User: What surface of the target does this antibody Fv cover? The target is a DUF3572 domain-containing protein from Roseobacteraceae, possibly just one domain of it.

Target sequence: METVRRNSAQLAEQVLDWLIATPDLLGVFMGATGADAEDLRAPEPAPELLASVLDFLMLDDAWVLRFCGEAGVEPTRIAEARAGLPGGDRPHWT

Starting design: VH: EVQLVESGGGLVQPGGSLRLSCAASGFTFSSKYMHWVRQAPGKGLEWVASIDLEDGSTSYADSVKGRFTISADTSKNTAYLQMNSLRAEDTAVYYCARPSKSISRLTIAYWGQGTLVTVSS VL: DIQMTQSPSSLSASVGDRVTITCRASQSIRSALAWYQQKPGKAPKLLIYSADLLESGVPSRFSGSRSGTDFTLTISSLQPEDFATYYCQQGFTIEGVQITFGQGTKVEIK

Predicted complex (target, then binder):
Amino acid sequence: METVRRNSAQLAEQVLDWLIATPDLLGVFMGATGADAEDLRAPEPAPELLASVLDFLMLDDAWVLRFCGEAGVEPTRIAEARAGLPGGDRPHWT
Amino acid sequence: EVQLVESGGGLVQPGGSLRLSCAASGFTFSSKYMHWVRQAPGKGLEWVASIDLEDGSTSYADSVKGRFTISADTSKNTAYLQMNSLRAEDTAVYYCARPSKSISRLTIAYWGQGTLVTVSS
Amino acid sequence: DIQMTQSPSSLSASVGDRVTITCRASQSIRSALAWYQQKPGKAPKLLIYSADLLESGVPSRFSGSRSGTDFTLTISSLQPEDFATYYCQQGFTIEGVQITFGQGTKVEIK
Repeated sequence: METVRRNSAQLAEQVLDWLIATPDLLGVFMGATGADAEDLRAPEPAPELLASVLDFLMLDDAWVLRFCGEAGVEPTRIAEARAGLPGGDRPHWT
Repeated sequence: EVQLVESGGGLVQPGGSLRLSCAASGFTFSSKYMHWVRQAPGKGLEWVASIDLEDGSTSYADSVKGRFTISADTSKNTAYLQMNSLRAEDTAVYYCARPSKSISRLTIAYWGQGTLVTVSS
Repeated sequence: DIQMTQSPSSLSASVGDRVTITCRASQSIRSALAWYQQKPGKAPKLLIYSADLLESGVPSRFSGSRSGTDFTLTISSLQPEDFATYYCQQGFTIEGVQITFGQGTKVEIK
């Protein structure tokens, strides 16, 4: 659904902006994904980058809770947003 | 408790100079940014200048470039705005301002009460 | 560079009304948009940051939304204390710092 995709991308962008402001995690993210400064600053980040941002956040429950606590967002929204991005619920496409 | 207190406003003639100060208390002066925002009487908000307190880089609105200089002394928890070659259109309440959240580092959560600068003959 | 077009410039409303204020960015700013409330003689107060995130202590009748480069502040049921001027502000950084405020929307009692 278009509304779900917009909400998913928007939340993932908010997590990306949080990572950029969180130097200790930003370096780990860039190293794990190969993302560079141009990728991070793009006005319209690639959907695959946004998916990798949420996958990265979900590697550690403490990171999810830290972001969600600051943003006032229910933690369940992270997994829901991931499902609305490339490779979400159905990684086996035929 | 975070507080921001501006001072140094007043009446000045066109072409004159003023130096505004913003004293911060309630935290270490280690946040990333300090901003100056002004509001002419009866008008909207206008961003003036910003300083990144970690690397010292500065940014200015086009309307003040070359005339205004933002600076900070982190040992005194104080930011400054040096205003030179003042014009009538610089008449405004000047606020110092700071972000509170890492996600929104250019969003302003803490505002001072403002200091009035009047540029008039 | 980035222009913020805020509308309307003023509106009149009654207590209990649903109020909607919009800002349009001249290019993508992602979700780097904040909403402020200002009463006469006072400093602005942050309401919404990052397009749709509610600042701590702000009543839940305030909400923000984004569709592309169009941003909306909604007050679901206007209260007497909500008569004020509202500003949007962009803070999207590509290089350096650029902060732009909308022109403001004055919400007046009908």

Reply: It covers a helical face running from Gln10 to Ala21, a helix end and loop from Leu40 to Pro45, and a patch around Phe67, Glu70 and Ala71. Binder residues carry HC or LC for the heavy or light chain, and unlabelled residues are the target's. Numbering is sequential along each chain, not by an antibody scheme. All structures and binding effects here are computed, not measured.

User: Is LC S28Y + L53I + F92L likely to make the binder stickier?

Reply: LC Ser28 hydrogen-bonds to the Pro43 backbone, both it and LC Phe92 rest against that proline, and LC Leu53 lies on Gln14 and Ala71. No, this candidate is likely far less sticky. No reliable pose emerges, so the contacts cannot show which mutation is responsible.

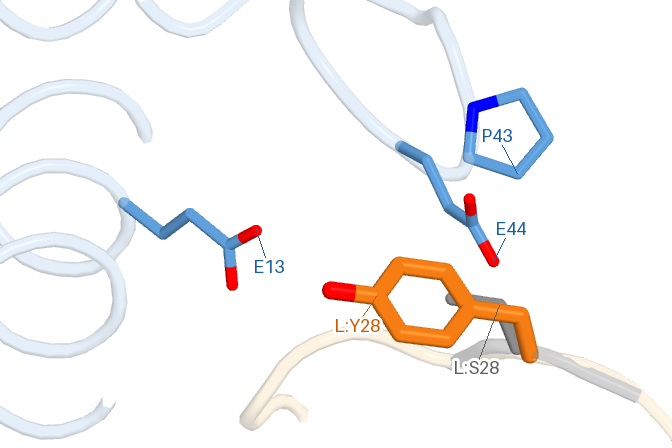
LC S28Y is overlaid on the earlier pose near Glu13, Pro43 and Glu44, with the old side chain gray, the new one orange and target residues blue. Throughout, dashed lines are the polar contacts of just the one model drawn; the description keeps to bonds found in a majority of the models.

User: Does LC R30N + A51S improve complementarity at the interface?

Reply: LC Arg30 forms a salt bridge with Asp17, hydrogen-bonds to the Leu40 and Ala42 backbones, and touches Glu13, Pro43 and Pro45. LC Ala51 grazes Gln10. No, predicted binding worsens sharply, with no dependable pose. Asparagine, short and neutral, probably cannot replace arginine, though the mutations are not separated.

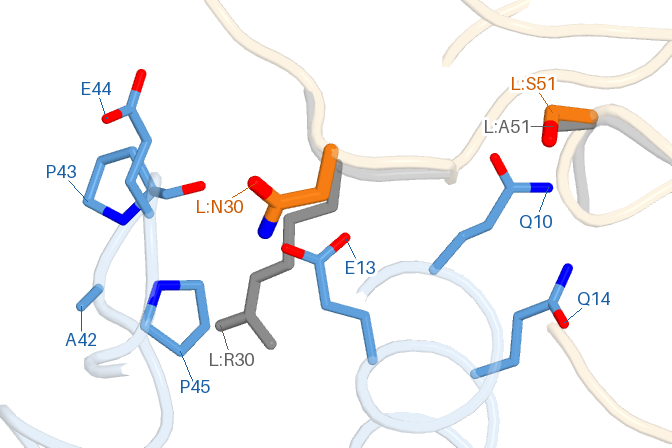
LC R30N + A51S is overlaid on the earlier pose near Gln10, Glu13 and Pro43.

User: Is the binder predicted to bind better or worse after LC R30K alone?

Reply: LC Arg30 links Asp17 to the target's loop backbone. Much worse, apparently, and the prediction settles on no clear pose. Lysine keeps the charge, so the site seems also to need arginine's reach and its flat guanidinium group, which donates hydrogen bonds in several directions.

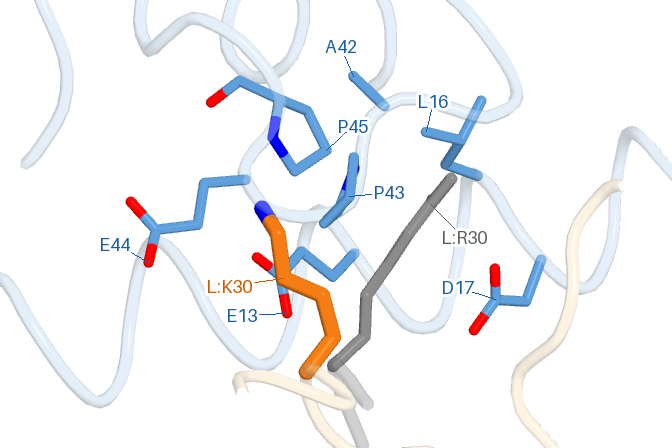
LC R30K is overlaid on the earlier pose near Asp17, Ala42 and Pro43.

User: Would LC R30F strengthen the predicted grip?

Reply: Besides its polar bonds, LC Arg30 lies against Pro43 and Pro45. No, the modelled grip weakens greatly, and the placement is uncertain. An aromatic ring can stack on proline, but presumably cannot make up for the salt bridge and hydrogen bonds.

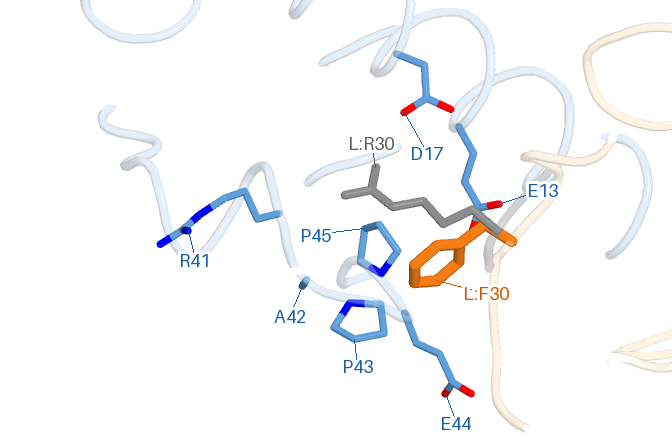
LC R30F is overlaid on the earlier pose near Asp17, Pro43 and Pro45.

User: Is LC S31V + F92Y likely to make the binder stickier?

Reply: LC Ser31 only brushes Gln10, Glu13 and Gln14, while LC Phe92 sits on Pro43. Yes, it is predicted to be stickier and becomes the best design so far. LC Val31 nestles against those same helix residues, and LC Tyr92 trades Pro43 for a hydrogen bond to the Arg41 backbone, although LC Arg30 leaves Glu13. Fuller packing, the added hydroxyl or both may explain the gain.

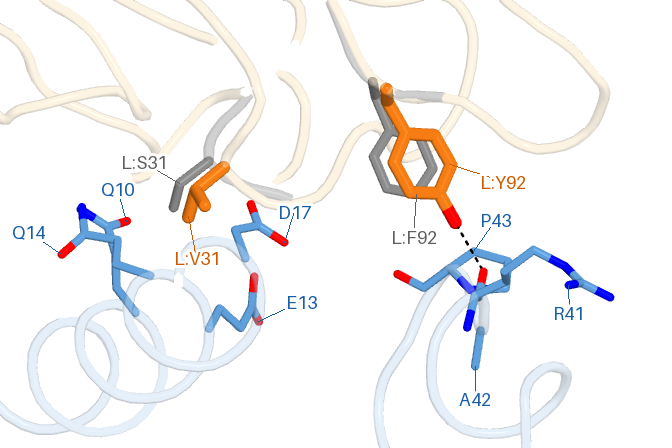
LC S31V + F92Y is shown with Gln10, Glu13, Gln14, Arg41 and Pro43.

User: Does LC S50A + Y92L improve complementarity?

Reply: LC Ser50 touches Gln14 and hydrogen-bonds to it through its own backbone, and LC Tyr92 bonds to the Arg41 backbone. No, computed binding is far worse, without a trustworthy pose. Leucine lacks tyrosine's hydroxyl and reach, a plausible cost, but the alanine may contribute.

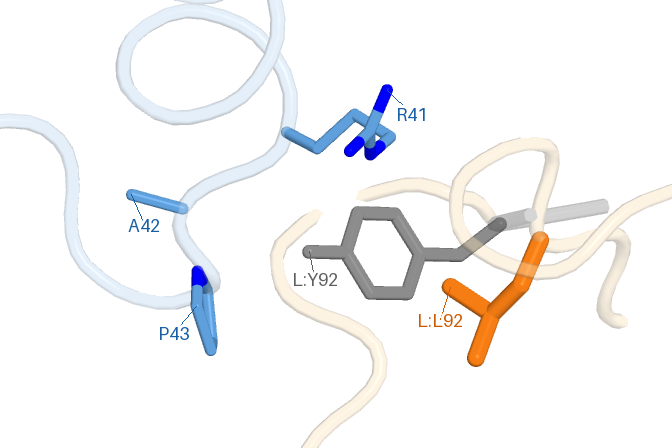
LC Y92L is overlaid on the earlier pose near Arg41, Ala42 and Pro43.

User: Would predicted binding be better or worse after HC I103V + LC Y92A?

Reply: HC Ile103 now sits against Trp18, Phe67 and Ala71, and LC Tyr92 reaches Arg41. Far worse, by prediction, with no convincing pose. Both side chains shrink, probably giving up hydrophobic packing and a hydrogen bond together.

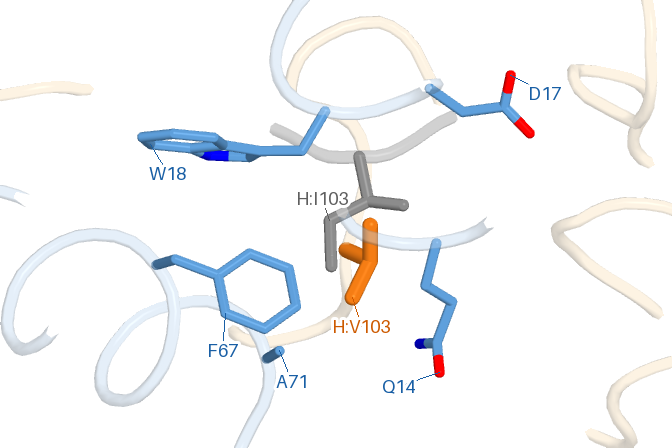
HC I103V is shown with Trp18, Phe67 and Ala71.

User: Would HC I103F + HC I108F + LC D52N strengthen the modelled grip?

Reply: HC Ile103 covers that same hydrophobic patch, HC Ile108 has no lasting target contact, and LC Asp52 hydrogen-bonds to Gln10 and Gln14. Yes, predicted binding strengthens, and all three mutations carry forward. HC Phe103 meets Trp18 and Ala71, HC Phe108 still makes no steady contact, and LC Asn52 keeps only the Gln14 bond. An aromatic ring may suit Trp18, and losing a negative charge may suit this acidic target, but neither effect is isolated.

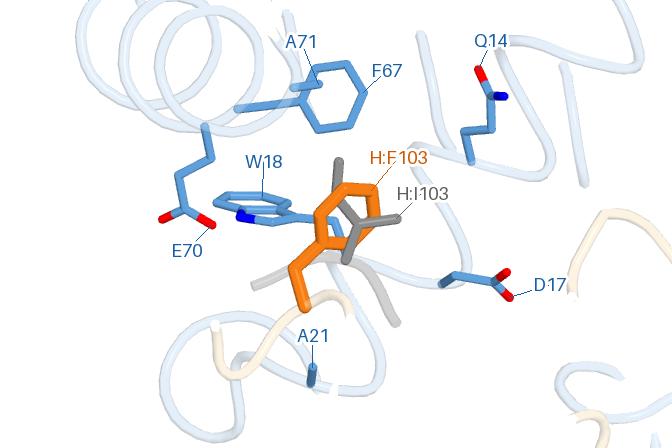
HC I103F is shown with Trp18, Phe67 and Ala71.

User: Is HC F103L + LC R30H likely to make the binder stickier?

Reply: HC Phe103 touches Trp18 and Ala71, and LC Arg30 ties Asp17 to the loop. No, it is expected to be far less sticky. HC Leu103 keeps those contacts and adds Phe67 and a backbone hydrogen bond to Glu70, while HC Arg105 reaches Ala21 and LC Ile94 reaches Ile20. LC His30, however, holds only Ala42 and Pro45. Losing Asp17, Leu40 and Pro43 probably outweighs the additions.

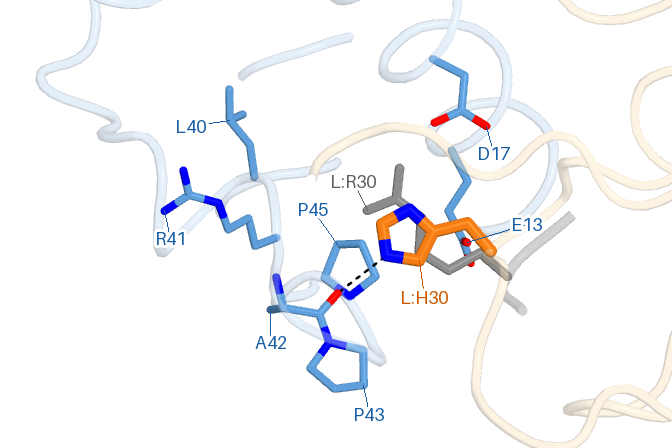
LC R30H is shown with Asp17, Leu40, Ala42 and Pro45.

User: Does LC L53W + Y92R improve the fit at the interface?

Reply: LC Leu53 rests on Gln14 and Ala71, and LC Tyr92 bonds to the Arg41 backbone. No, modelled binding worsens greatly, leaving the pose unresolved. Tryptophan may be too bulky, or the new arginine may be repelled by Arg41.

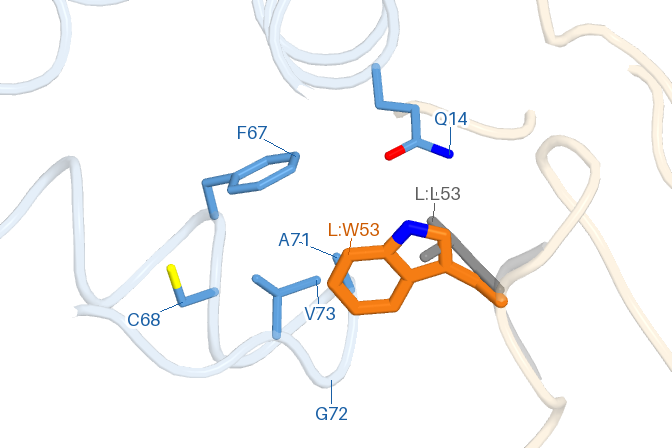
LC L53W is overlaid on the earlier pose near Gln14, Phe67, Ala71 and Val73.

User: Is it expected to bind better or worse after HC S102Y + LC V31P?

Reply: HC Ser102, which bonds to Glu70 in the starting design, now just skims Ala21. LC Val31 lies against Gln10, Glu13 and Gln14. Much worse, the prediction suggests. Yet HC Tyr102 and HC Arg105 lean on Ala21, LC Pro31 keeps valine's partners, and HC Lys101 and LC Ser50 gain hydrogen bonds to the Glu70 backbone and Gln14, respectively. The contacts explain little, though LC Arg30 loses Pro43, so proline might strain the binder's loop.

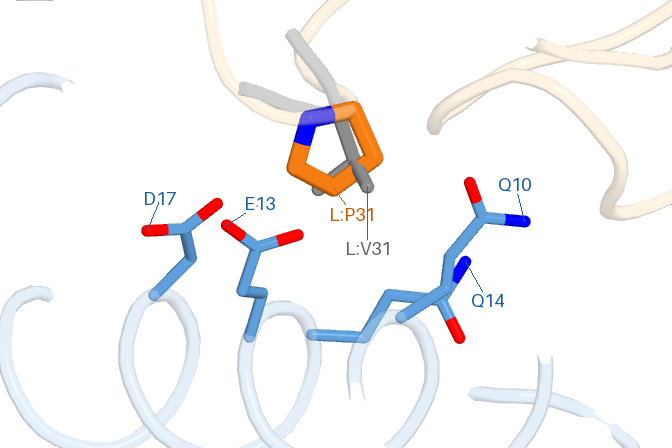
LC V31P is shown with Gln10, Glu13, Gln14 and Asp17.

User: Would HC S102P + HC F103G + LC N52D strengthen the computed grip?

Reply: HC Ser102 grazes Ala21, HC Phe103 meets Trp18 and Ala71, and LC Asn52 bonds to Gln14. No, the predicted grip is far weaker, and the binder shifts. HC Pro102 only brushes Glu70, while HC Gly103 and LC Asp52 hold nothing steadily. Earlier designs tolerate that aspartate, so suspicion falls on the missing ring and altered heavy-chain backbone.

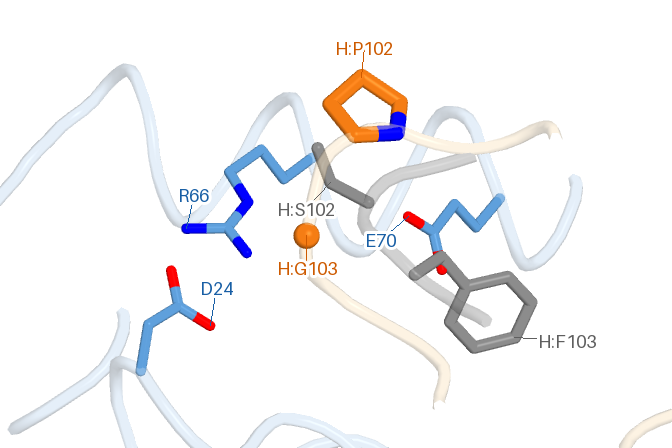
HC S102P + F103G is shown near Asp24, Arg66 and Glu70, with the old binder overlaid on the new pose.

User: Is LC S50I likely to make the binder stickier?

Reply: LC Ser50 hydrogen-bonds to Gln14 through its own backbone. No, it is likely far less sticky, with no credible pose predicted. That bond needs a close approach, which a bulky, branched side chain may obstruct.

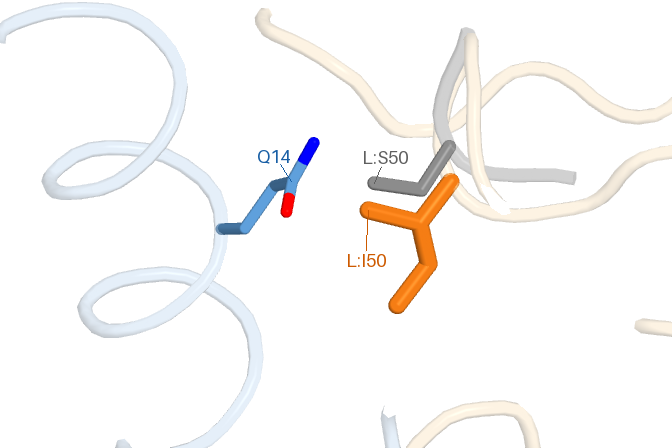
LC S50I is shown with Gln14.

User: Does HC F103N + LC Y49V + LC N52Y improve complementarity?

Reply: HC Phe103 lies on Trp18 and Ala71, the framework residue LC Tyr49 bonds to the Glu70 backbone, and LC Asn52 bonds to Gln14. No, computed binding falls steeply, and no pose is reliable. Each mutation could disrupt an existing contact, so the blame cannot be assigned.

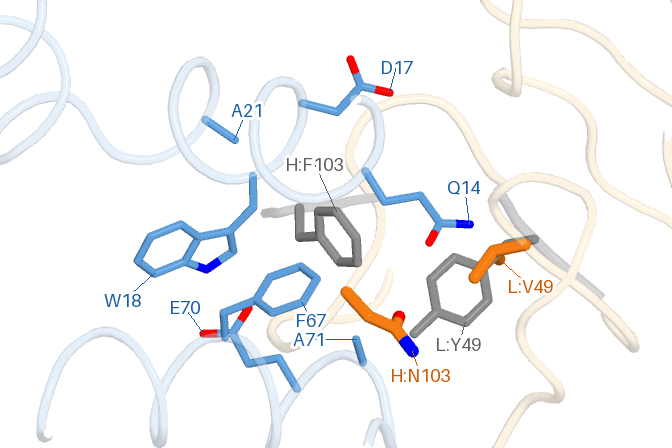
HC F103N + LC Y49V is overlaid on the earlier pose near Trp18, Glu70 and Ala71.

User: Would modelled binding be better or worse after LC L53F?

Reply: LC Leu53 touches Gln14 and Ala71. Neither, it is expected to be similar, so leucine stays. LC Phe53 extends to Phe67 and Val73 as well, but HC Phe103 loses Ala71. The rings may compete for the same patch, cancelling any benefit.

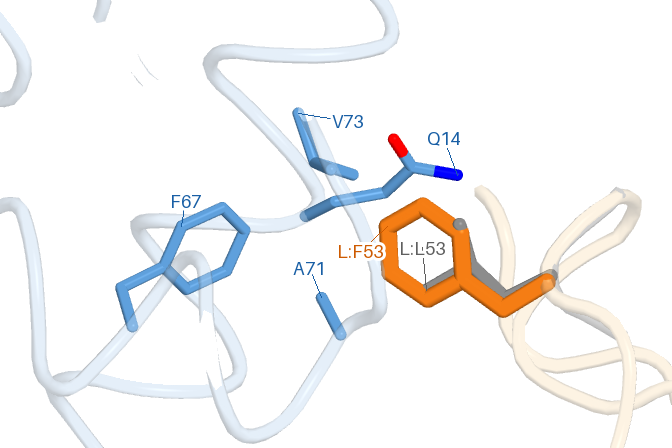
LC L53F is shown with Gln14, Phe67, Ala71 and Val73.

User: Would LC L53Y + I94T be expected to tighten the grip?

Reply: LC Leu53 sits on Gln14 and Ala71, while LC Ile94 hardly reaches Arg41. No, the modelled grip weakens severely, with no settled pose. Since phenylalanine is tolerated at LC 53, tyrosine's hydroxyl may be unwelcome on this nonpolar patch, though the threonine could also be responsible.

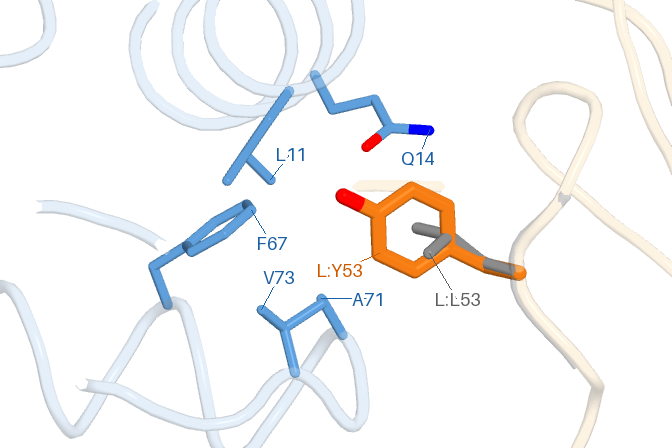
LC L53Y is overlaid on the earlier pose near Leu11, Phe67, Ala71 and Val73.

User: Is HC S102N likely to make the binder stickier?

Reply: HC Ser102 makes only glancing contact with Ala21. Yes, this candidate is predicted to be stickier and becomes the best design so far. HC Asn102 hydrogen-bonds to the Ala21 backbone, while HC Phe103 gains Gln14 and loses Ala71. The longer amide side chain probably spans a gap that serine cannot.

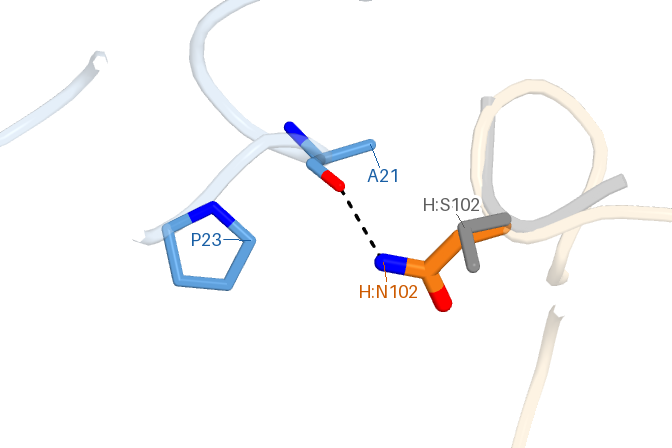
HC S102N is shown with Ala21 and Pro23.

User: Does LC N52R improve complementarity?

Reply: LC Asn52 hydrogen-bonds to Gln14. No, predicted binding worsens greatly, without a dependable pose. Arginine is probably too long for a site that accepts asparagine or aspartate, even on an acidic target.

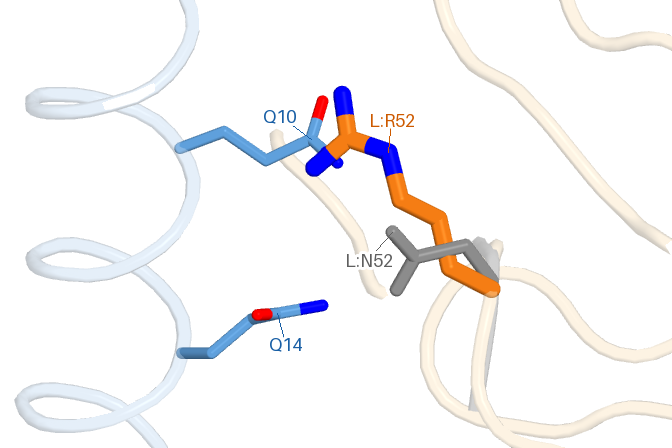
LC N52R is overlaid on the earlier pose near Gln10 and Gln14.

User: Which design comes out best overall?

Reply: It carries HC S102N + I103F + I108F and LC S31V + D52N + F92Y. It is predicted to bind far better than the start, and its interface is modelled with confidence.

Final design: VH: EVQLVESGGGLVQPGGSLRLSCAASGFTFSSKYMHWVRQAPGKGLEWVASIDLEDGSTSYADSVKGRFTISADTSKNTAYLQMNSLRAEDTAVYYCARPSKNFSRLTFAYWGQGTLVTVSS VL: DIQMTQSPSSLSASVGDRVTITCRASQSIRVALAWYQQKPGKAPKLLIYSANLLESGVPSRFSGSRSGTDFTLTISSLQPEDFATYYCQQGYTIEGVQITFGQGTKVEIK

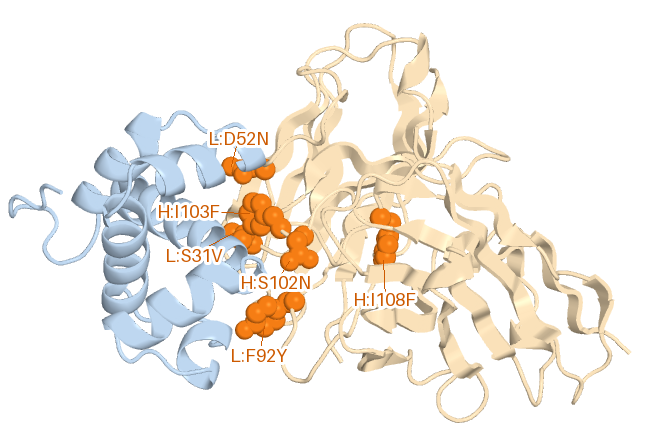
The whole final complex shows the target in pale blue, the binder in pale orange and side chains that differ from the start as orange spheres.

User: What does this target want from a binder?

Reply: The predictions most clearly favor arginine at LC 30, joining Asp17 to the Leu40 and Ala42 backbones. Even lysine is no substitute. They also favor a large hydrophobic side chain at HC 103, where phenylalanine ends up against Gln14, Asp17, Trp18 and Phe67.

Around Gln14, modest sizes fare well: valine at LC 31, serine at LC 50, asparagine at LC 52 and leucine at LC 53, where phenylalanine does about equally well. The target's exposed backbone suits hydrogen-bonding side chains, with HC Asn102 at Ala21, LC Tyr92 at Arg41, LC Ser28 at Pro43 and LC Tyr49 at Glu70. LC Arg66 adds a salt bridge to Glu13. Among the retained mutations, only HC S102N shows its benefit alone.

The predictions argue against bulk at LC 50 and a long, charged side chain at LC 52. Less directly, since those mutations come in combinations, they discourage proline at LC 31, shrinking HC 103 and replacing LC Tyr92. Extra contacts elsewhere do not appear to compensate for disturbing LC Arg30.